Reading an antibody interface against a Bacillus single-stranded DNA-binding protein

The starting design is an antibody Fv whose heavy chain (HC) and light chain (LC) are modelled against strands, a helix and nearby loops of a Bacillus single-stranded DNA-binding protein. All structures and outcomes here are computed estimates that only experiments could confirm.

Target: MSNASNIFMLTGHTGKKLTKVIQGEKTFVYVSLAVKRNFKNSMGEYETDWVNLVAYNKVADYLDGLEAGSLLSVLGYISSFKKIKDNQVTQDQSLVIEQFNILNRKGAKS

Starting design: VH: QVQLQQPGTELVKPGASVKLSCKASGYTSTFSLMHWVKQRPGQGLEWIGHIFTGNGEINYNEKFKRMATLTVDKSSSTAYMQLSSLTSEDSAVYYCARAVFGLLQLKEYWGQGTSVTVSS VL: EIQMTQTTSSLSASLGDRVTISCRASQDIRPILNWYQQKPDGTVKLLIYYAEELASGVPSRFSGSGSGTDYSLTISNLEQEDIATYFCQQSYYDPLTFGGGTKLEIK

Modelled complex:
Amino acid sequence: MSNASNIFMLTGHTGKKLTKVIQGEKTFVYVSLAVKRNFKNSMGEYETDWVNLVAYNKVADYLDGLEAGSLLSVLGYISSFKKIKDNQVTQDQSLVIEQFNILNRKGAKS
Amino acid sequence: QVQLQQPGTELVKPGASVKLSCKASGYTSTFSLMHWVKQRPGQGLEWIGHIFTGNGEINYNEKFKRMATLTVDKSSSTAYMQLSSLTSEDSAVYYCARAVFGLLQLKEYWGQGTSVTVSS
Amino acid sequence: EIQMTQTTSSLSASLGDRVTISCRASQDIRPILNWYQQKPDGTVKLLIYYAEELASGVPSRFSGSGSGTDYSLTISNLEQEDIATYFCQQSYYDPLTFGGGTKLEIK
Repeated sequence: MSNASNIFMLTGHTGKKLTKVIQGEKTFVYVSLAVKRNFKNSMGEYETDWVNLVAYNKVADYLDGLEAGSLLSVLGYISSFKKIKDNQVTQDQSLVIEQFNILNRKGAKS
Repeated sequence: QVQLQQPGTELVKPGASVKLSCKASGYTSTFSLMHWVKQRPGQGLEWIGHIFTGNGEINYNEKFKRMATLTVDKSSSTAYMQLSSLTSEDSAVYYCARAVFGLLQLKEYWGQGTSVTVSS
Repeated sequence: EIQMTQTTSSLSASLGDRVTISCRASQDIRPILNWYQQKPDGTVKLLIYYAEELASGVPSRFSGSGSGTDYSLTISNLEQEDIATYFCQQSYYDPLTFGGGTKLEIK
């Protein structure tokens, strides 16, 4: 749950259609957002940061079915967890969506 | 007290343009979505479009795309809608509404509306 | 575009009553549905978003429900300040569309 000490906000285009995954009693959706940088690289091009997020339960239900290329604004919190890789404990992070606004569907233009 | 300020009335001649303002009181978030809504007398609400203040991305209702232009001025915390080639059917109250993230709940603020009258 | 239908255009109730206002979408809107209150002076306020989530500052006597195509707004323990017109609005498909409204009056 987000609070004043742990908040992220992002806006970007979805990379693929959002599809709910049901695993036991858990429901979740993985979201990949293309977030465009506001500055050019050495080649004169704007680069994109691909950010992976997750939504759970009701939020997953709300986002399920949103088409690729949709413009989505999100707010949430960053959770951390430990995982074991090559017999070593490492920290990993999950960006959990709590609130969202769908700005453009299917990449529609004005 | 009032989050969004809109002028109360605008009188416009047929065929002219009007630029309606919607000023946010002293605070602007780059993660706010500004909607514009039309309501003719005695009728329901009709969505005109919205503009995202963070990147300026606009989404128009196709019905209004040829006559409405949405802009924002971040330095004055003001959103604008220009309506062009006005006819008497464009006489209506025009609302702005600002959707923002709250800590626990989504927040949405509405202006009091601008009454536009198109008459010769 | 998505048609939002509120078949009851006007409704009368007594103070303290439980009132339910219905809204139907022409197709599945993935419960991305809002409810708005418009007071007689023209003031508009968001009550419910995502079909069932209470907006900031809205009294808990308001609740929303529904999924797919069928949605409702319930006002329990009706109060004098609840005299208003209530609109549903879907925001899943472009363009965003409103229902025709249900005017609530106190007997």

Numbering is sequential along each chain, and residues without an HC or LC label belong to the target. HC F101 covers a strand patch formed by S73, V74, L75, Q99 and F100, while HC L33, H50 and F52 surround the target's L103. LC I32 and Y50 meet Y62 on the helix, and LC D94 forms a salt bridge with R105 in a loop. Each mutant is made from, and compared with, the best design so far.

Q: What happens with LC Y to W at position 50 (CDR-L2) and LC D to W at position 94 (CDR-L3)?

A: The mutant ranks far worse and cannot be placed reliably. LC Y50 lay against Y62 and hydrogen-bonded to the F100 backbone, and LC D94 paired with R105. Tryptophan is bulkier than either and uncharged, so either edit could be responsible.

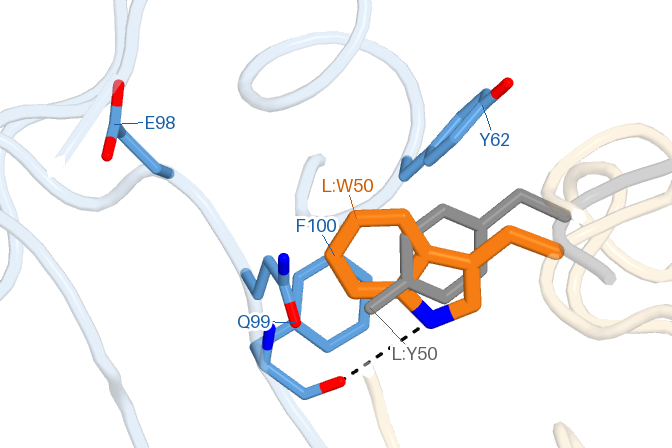
LC Y to W at position 50 near Y62 and F100, with the old side chain gray, the new one orange and target residues blue. Dashes in these pictures mark polar contacts in a single prediction; some don't hold up in repeat predictions, and the text doesn't count them.

Q: What about HC F to Y at position 101 and HC L to A at position 103, both in CDR-H3?

A: The pair is predicted to be advantageous and is carried forward. HC Y101 leaves the strand patch for Y62 and F100, bonding backbone to backbone with F100. HC A103 trades leucine's faint touch on Q99 for a backbone bond with E98. The loop seems to settle along the strand, though neither edit is tested alone.

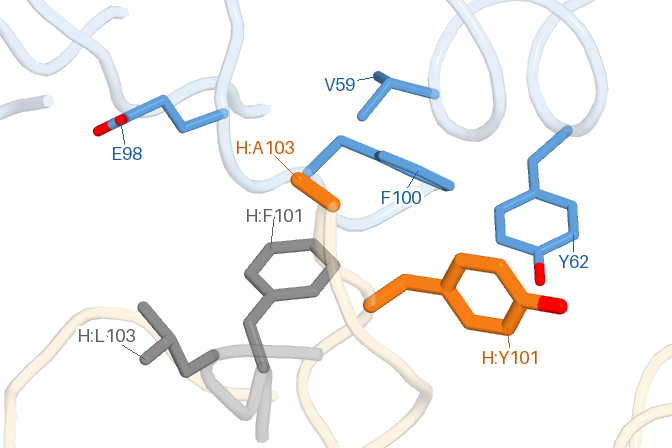
The edits to HC Y101 and A103, with Y62, E98 and F100.

Q: Does CDR-H3 accept HC A to Y at position 99 and HC V to Y at position 100?

A: This mutant ranks worse. HC position 99 only grazes N101 before and after, while valine's packing against Q99 gives way to glancing contacts with Q99 and N101. The rings apparently add bulk without a snug fit.

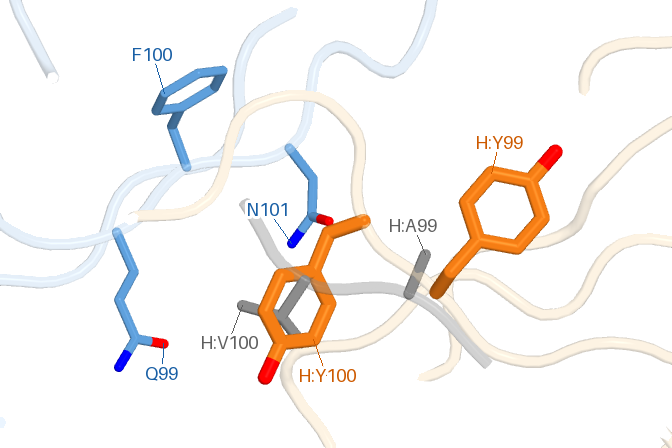
The edits to HC Y99 and Y100, with Q99 and N101.

Q: How do HC L to H at position 33 (CDR-H1) and LC S to G at position 91 (CDR-L3) fare?

A: They are expected to hurt greatly, and no dependable complex emerges. HC L33 rested against N101 and L103, where a more polar histidine may fit poorly. LC S91 bound R105 through its backbone, which glycine retains but might make too flexible.

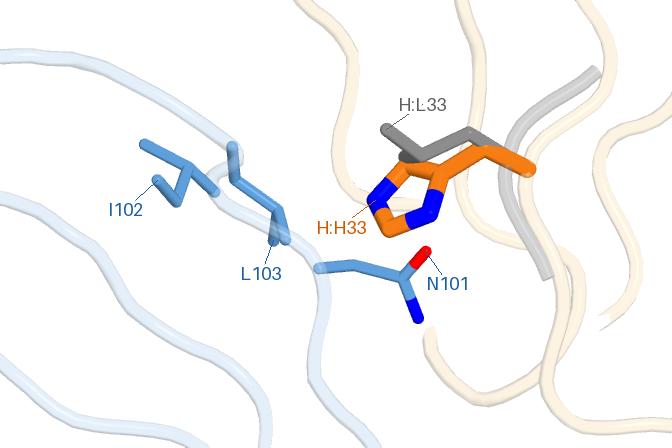
HC L to H at position 33, with N101, I102 and L103.

Q: What follows from HC F to T at position 52 (CDR-H2) and HC G to A at position 102 (CDR-H3)?

A: The mutant badly underperforms in silico, with its placement left uncertain. HC F52 covered S73 and L103, a surface that threonine is probably too small to span. HC G102 only brushed the helix and strand, but its edit may also contribute.

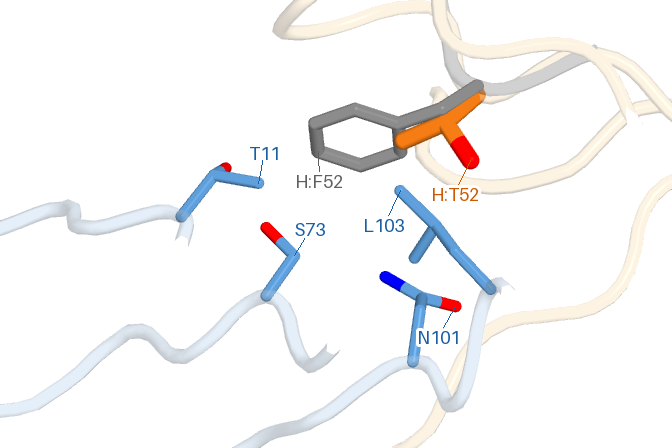
HC F to T at position 52, with S73, N101 and L103.

Q: What about HC S to W at position 32 (CDR-H1) and HC Y to F at position 101?

A: The pair is predicted to be very damaging, leaving no trustworthy pose. HC S32 lay just within reach of N101, where tryptophan may not fit. HC Y101 contacted Y62 and F100, but phenylalanine worked there in the starting design, making tryptophan the likelier cause.

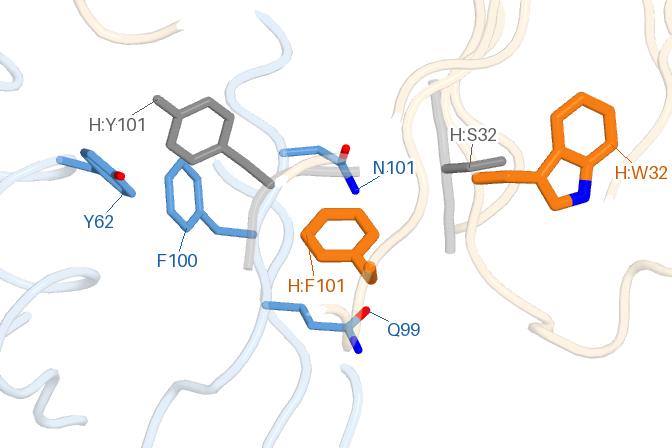
The edits to HC W32 and F101, with Y62, F100 and N101.

Q: How does CDR-H2 respond to HC G to L at position 54 and HC E to Y at position 57?

A: The mutant is predicted to bind more tightly and becomes the best design so far. HC L54 reaches M9, where glycine had no lasting contact, and HC Y57 keeps L71 and L103 while adding N104. LC Y49 also gains Y62, though HC L33 loses L103. Both new side chains plausibly suit this largely nonpolar surface.

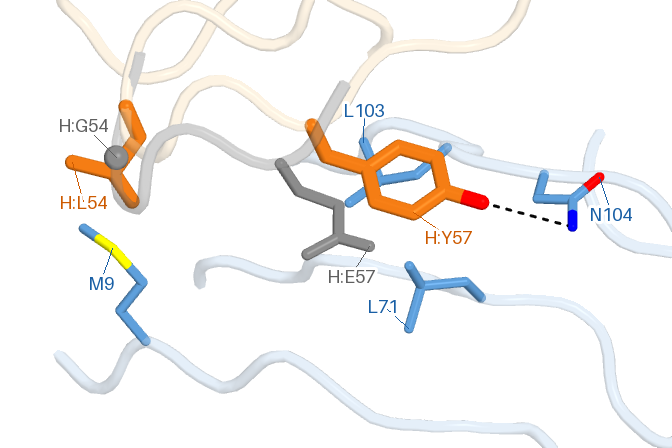
The edits to HC L54 and Y57, with M9, L71, L103 and N104.

Q: What happens with HC F to V at position 52 and LC D to G at position 94?

A: This ranks much worse, and the model finds no convincing arrangement. The edits remove a ring lying over S73, N101 and L103 and an acid paired with R105. Each position has now featured in two large setbacks, always with another edit.

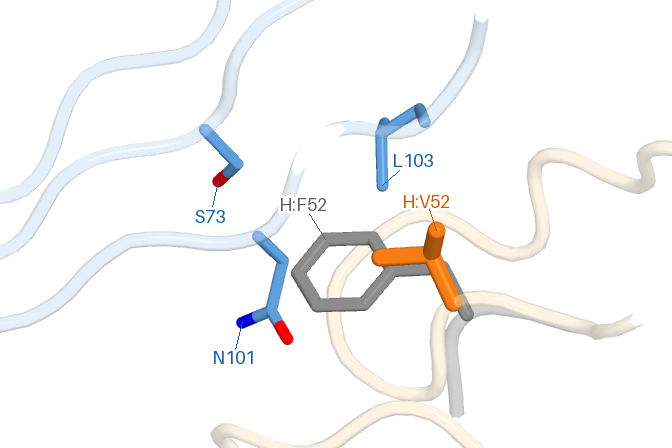
HC F to V at position 52, with S73, N101 and L103.

Q: And HC Y to L at position 101 with HC G to F at position 102?

A: The pair is predicted to be tolerated but is not kept. HC L101 still meets Y62 and F100, and HC F102 reaches M1. The CDR-H3 backbone bonds to F100 and E98 disappear, while HC F31 gains one to N101, so gains may offset losses.

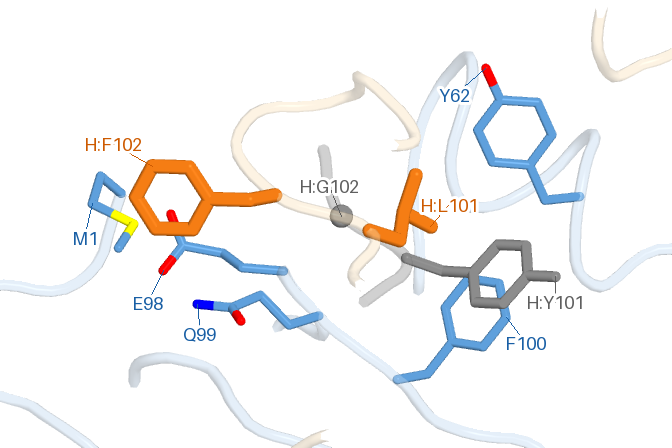
The edits to HC L101 and F102, with M1, Y62 and F100.

Q: What comes of HC F to Y at position 52 and HC A to G at position 103?

A: The ranking hardly moves, and neither edit is retained. HC Y52 preserves the ring's contacts and adds a hydrogen bond to S73, while HC G103 keeps the backbone bond to E98. Compared with the threonine and valine mutants, this suggests that HC position 52 prefers an aromatic ring.

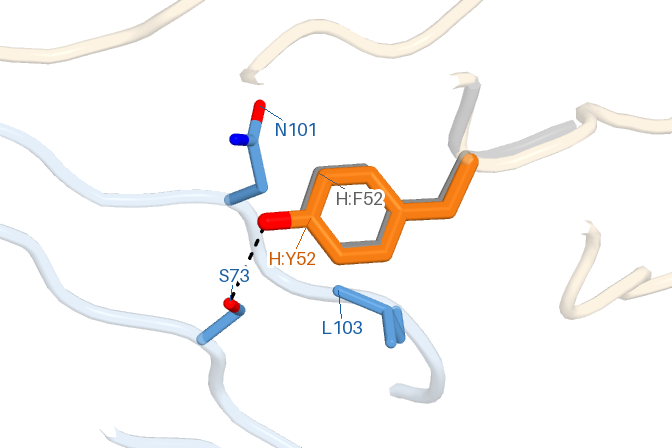
HC F to Y at position 52, with S73, N101 and L103.

Q: What about HC Y to R at position 101 and LC L to F at position 96 (CDR-L3)?

A: The mutant ranks about level and is set aside. HC R101 gives up Y62 and F100 and merely skims Q99, while LC position 96 stays off the target. Hydrogen bonds to L103 and R105 are also lost, with one gained to R105. The contacts do not explain the unchanged ranking.

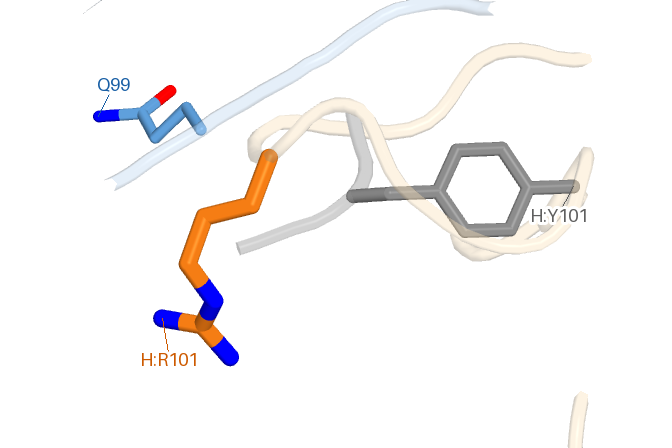
HC Y to R at position 101, with Q99.

Q: How do HC L to Y at position 33 and HC L to F at position 106 (CDR-H3) fare?

A: They are predicted to bind much more weakly. HC Y33 extends from N101 to I102 and L103, bonding to the backbones of those two, and HC F106 turns a slight touch on Y62 into packing with Y62 and F100. However, HC Y101 and LC Y49 lose Y62, and HC V100 loses Q99. The larger rings may displace their neighbors.

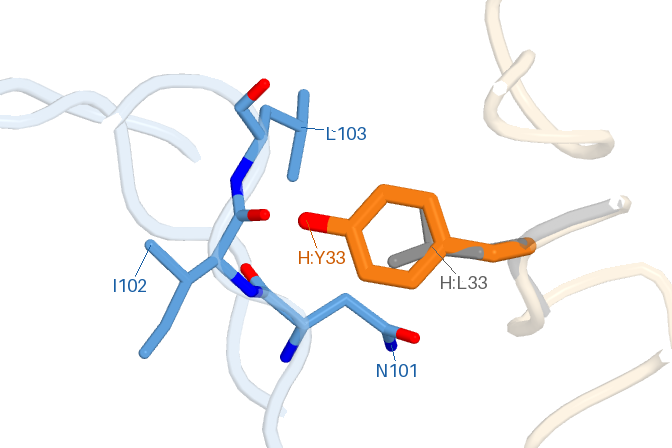
HC L to Y at position 33, with N101, I102 and L103.

Q: What results from HC H to I at position 50 (CDR-H2) and HC A to P at position 103?

A: The mutant ranks far worse. HC I50 still touches the target's L103 but cannot make histidine's hydrogen bond to its backbone. HC P103, lacking an amide hydrogen, touches E98 without the backbone bond. Contacts with N104 and Q99 also vanish, so both polar and packing losses may matter.

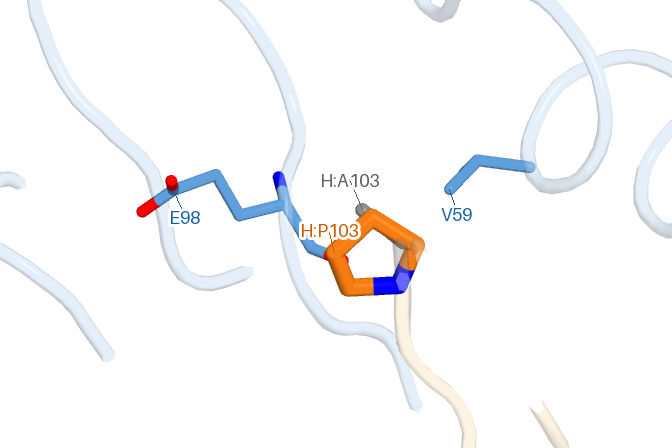
HC A to P at position 103, with V59 and E98.

Q: What about HC V to Q at position 100 and LC S to D at position 91?

A: This mutant outperforms the best design so far in silico and replaces it. HC Q100 loses valine's contact with Q99, and LC D91 keeps the backbone bond to R105. Extra negative charge near that arginine might help, but no new salt bridge appears, and the contacts leave the gain unexplained.

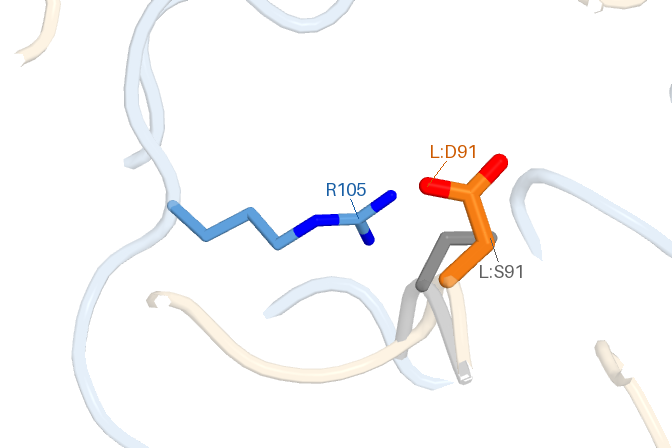
LC S to D at position 91, with R105.

Q: What follows from LC E to S at position 52 (CDR-L2) and LC Y to R at position 92 (CDR-L3)?

A: The predicted effect is neutral, and the edits are dropped. LC position 52 has no stable contact with either residue in place. LC R92 keeps tyrosine's contact with G65 and backbone bond to R105, shifting a hydrogen bond from the G65 backbone to that of D64. One long donor apparently substitutes for another.

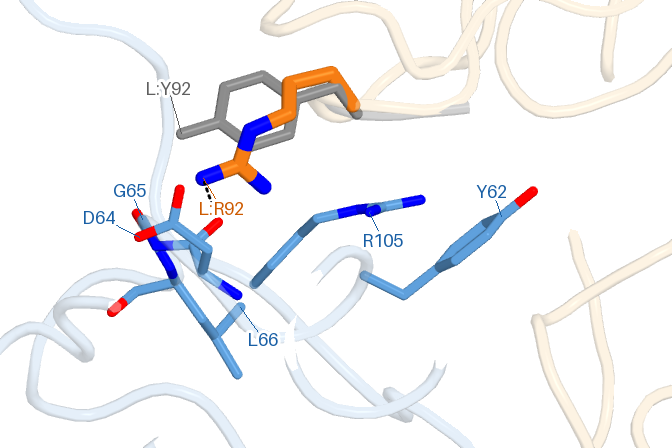
LC Y to R at position 92, with D64, G65 and R105.

Q: And LC I to L at position 32 (CDR-L1) with LC D to P at position 94?

A: The pair is expected to hurt. LC L32 stays against Y62, but LC P94 loses the salt bridge and hydrogen bond to R105. The bonds from LC D91 to R105 and HC H50 to L103 go too. Despite some new packing nearby, the weakened hold on R105 is a plausible cause.

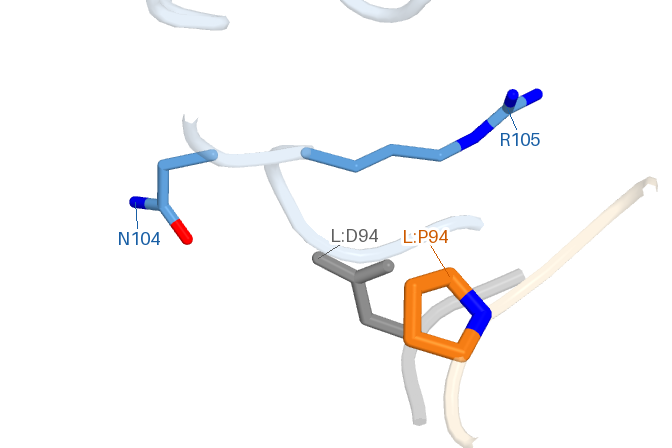
LC D to P at position 94, with N104 and R105.

Q: What happens with HC F to V at position 31 (CDR-H1) and HC G to N at position 102?

A: The mutant ranks much worse. Beforehand, HC F31 spans M9, S73, V74, L75, Q99 and F100 and bonds to N101 through its backbone, whereas valine reaches only M9. HC N102 and Q100 make new contacts with Q99, which seemingly cannot make up for uncovering that patch.

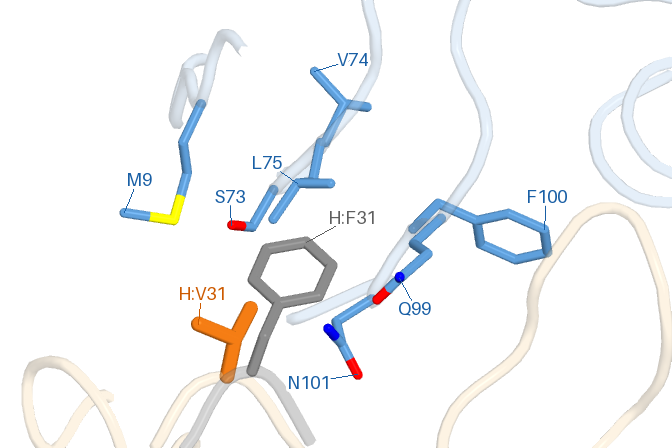
HC F to V at position 31, with M9, S73, V74, L75, Q99 and F100.

The best design overall carries HC L54, Y57, Q100, Y101 and A103 with LC D91. It ranks far better than the start, and its interface is predicted with confidence.

Final design: VH: QVQLQQPGTELVKPGASVKLSCKASGYTSTFSLMHWVKQRPGQGLEWIGHIFTLNGYINYNEKFKRMATLTVDKSSSTAYMQLSSLTSEDSAVYYCARAQYGALQLKEYWGQGTSVTVSS VL: EIQMTQTTSSLSASLGDRVTISCRASQDIRPILNWYQQKPDGTVKLLIYYAEELASGVPSRFSGSGSGTDYSLTISNLEQEDIATYFCQQDYYDPLTFGGGTKLEIK

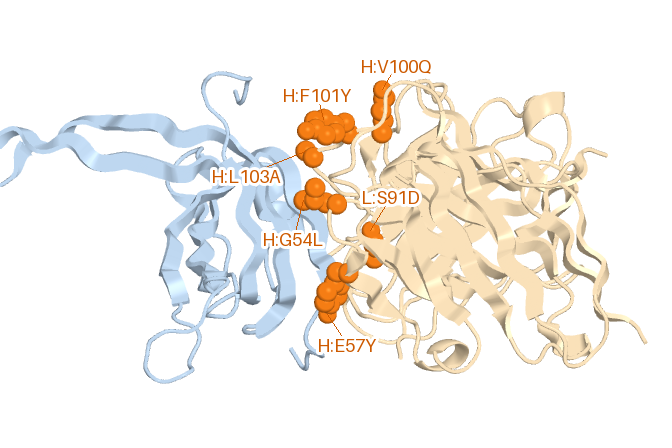
The final complex, with the target pale blue, the binder pale orange and side chains that differ from the start as orange spheres.

Because every mutant pairs two edits, preferences at single positions remain inferences. On the target's strands, the predictions favor aromatic cover: HC F31 over the patch around L75, phenylalanine or tyrosine at HC position 52 over S73 and L103, and HC Y57 beside L71. They also favor a hydrogen-bonding side chain such as HC H50 at the L103 backbone. On the helix, Y62 is held by nonpolar and aromatic groups from LC I32, Y49 and Y50 and HC L104, while LC E53 pairs with K58. R105 appears to want an acid at LC position 94, supported by backbone bonds from LC positions 91 and 92.

The predictions argue against shrinking the rings at HC positions 31 and 52, removing that acid, placing proline at HC position 103, or crowding HC positions 32 and 33 with large rings. Added contacts are not enough when established ones are lost in exchange.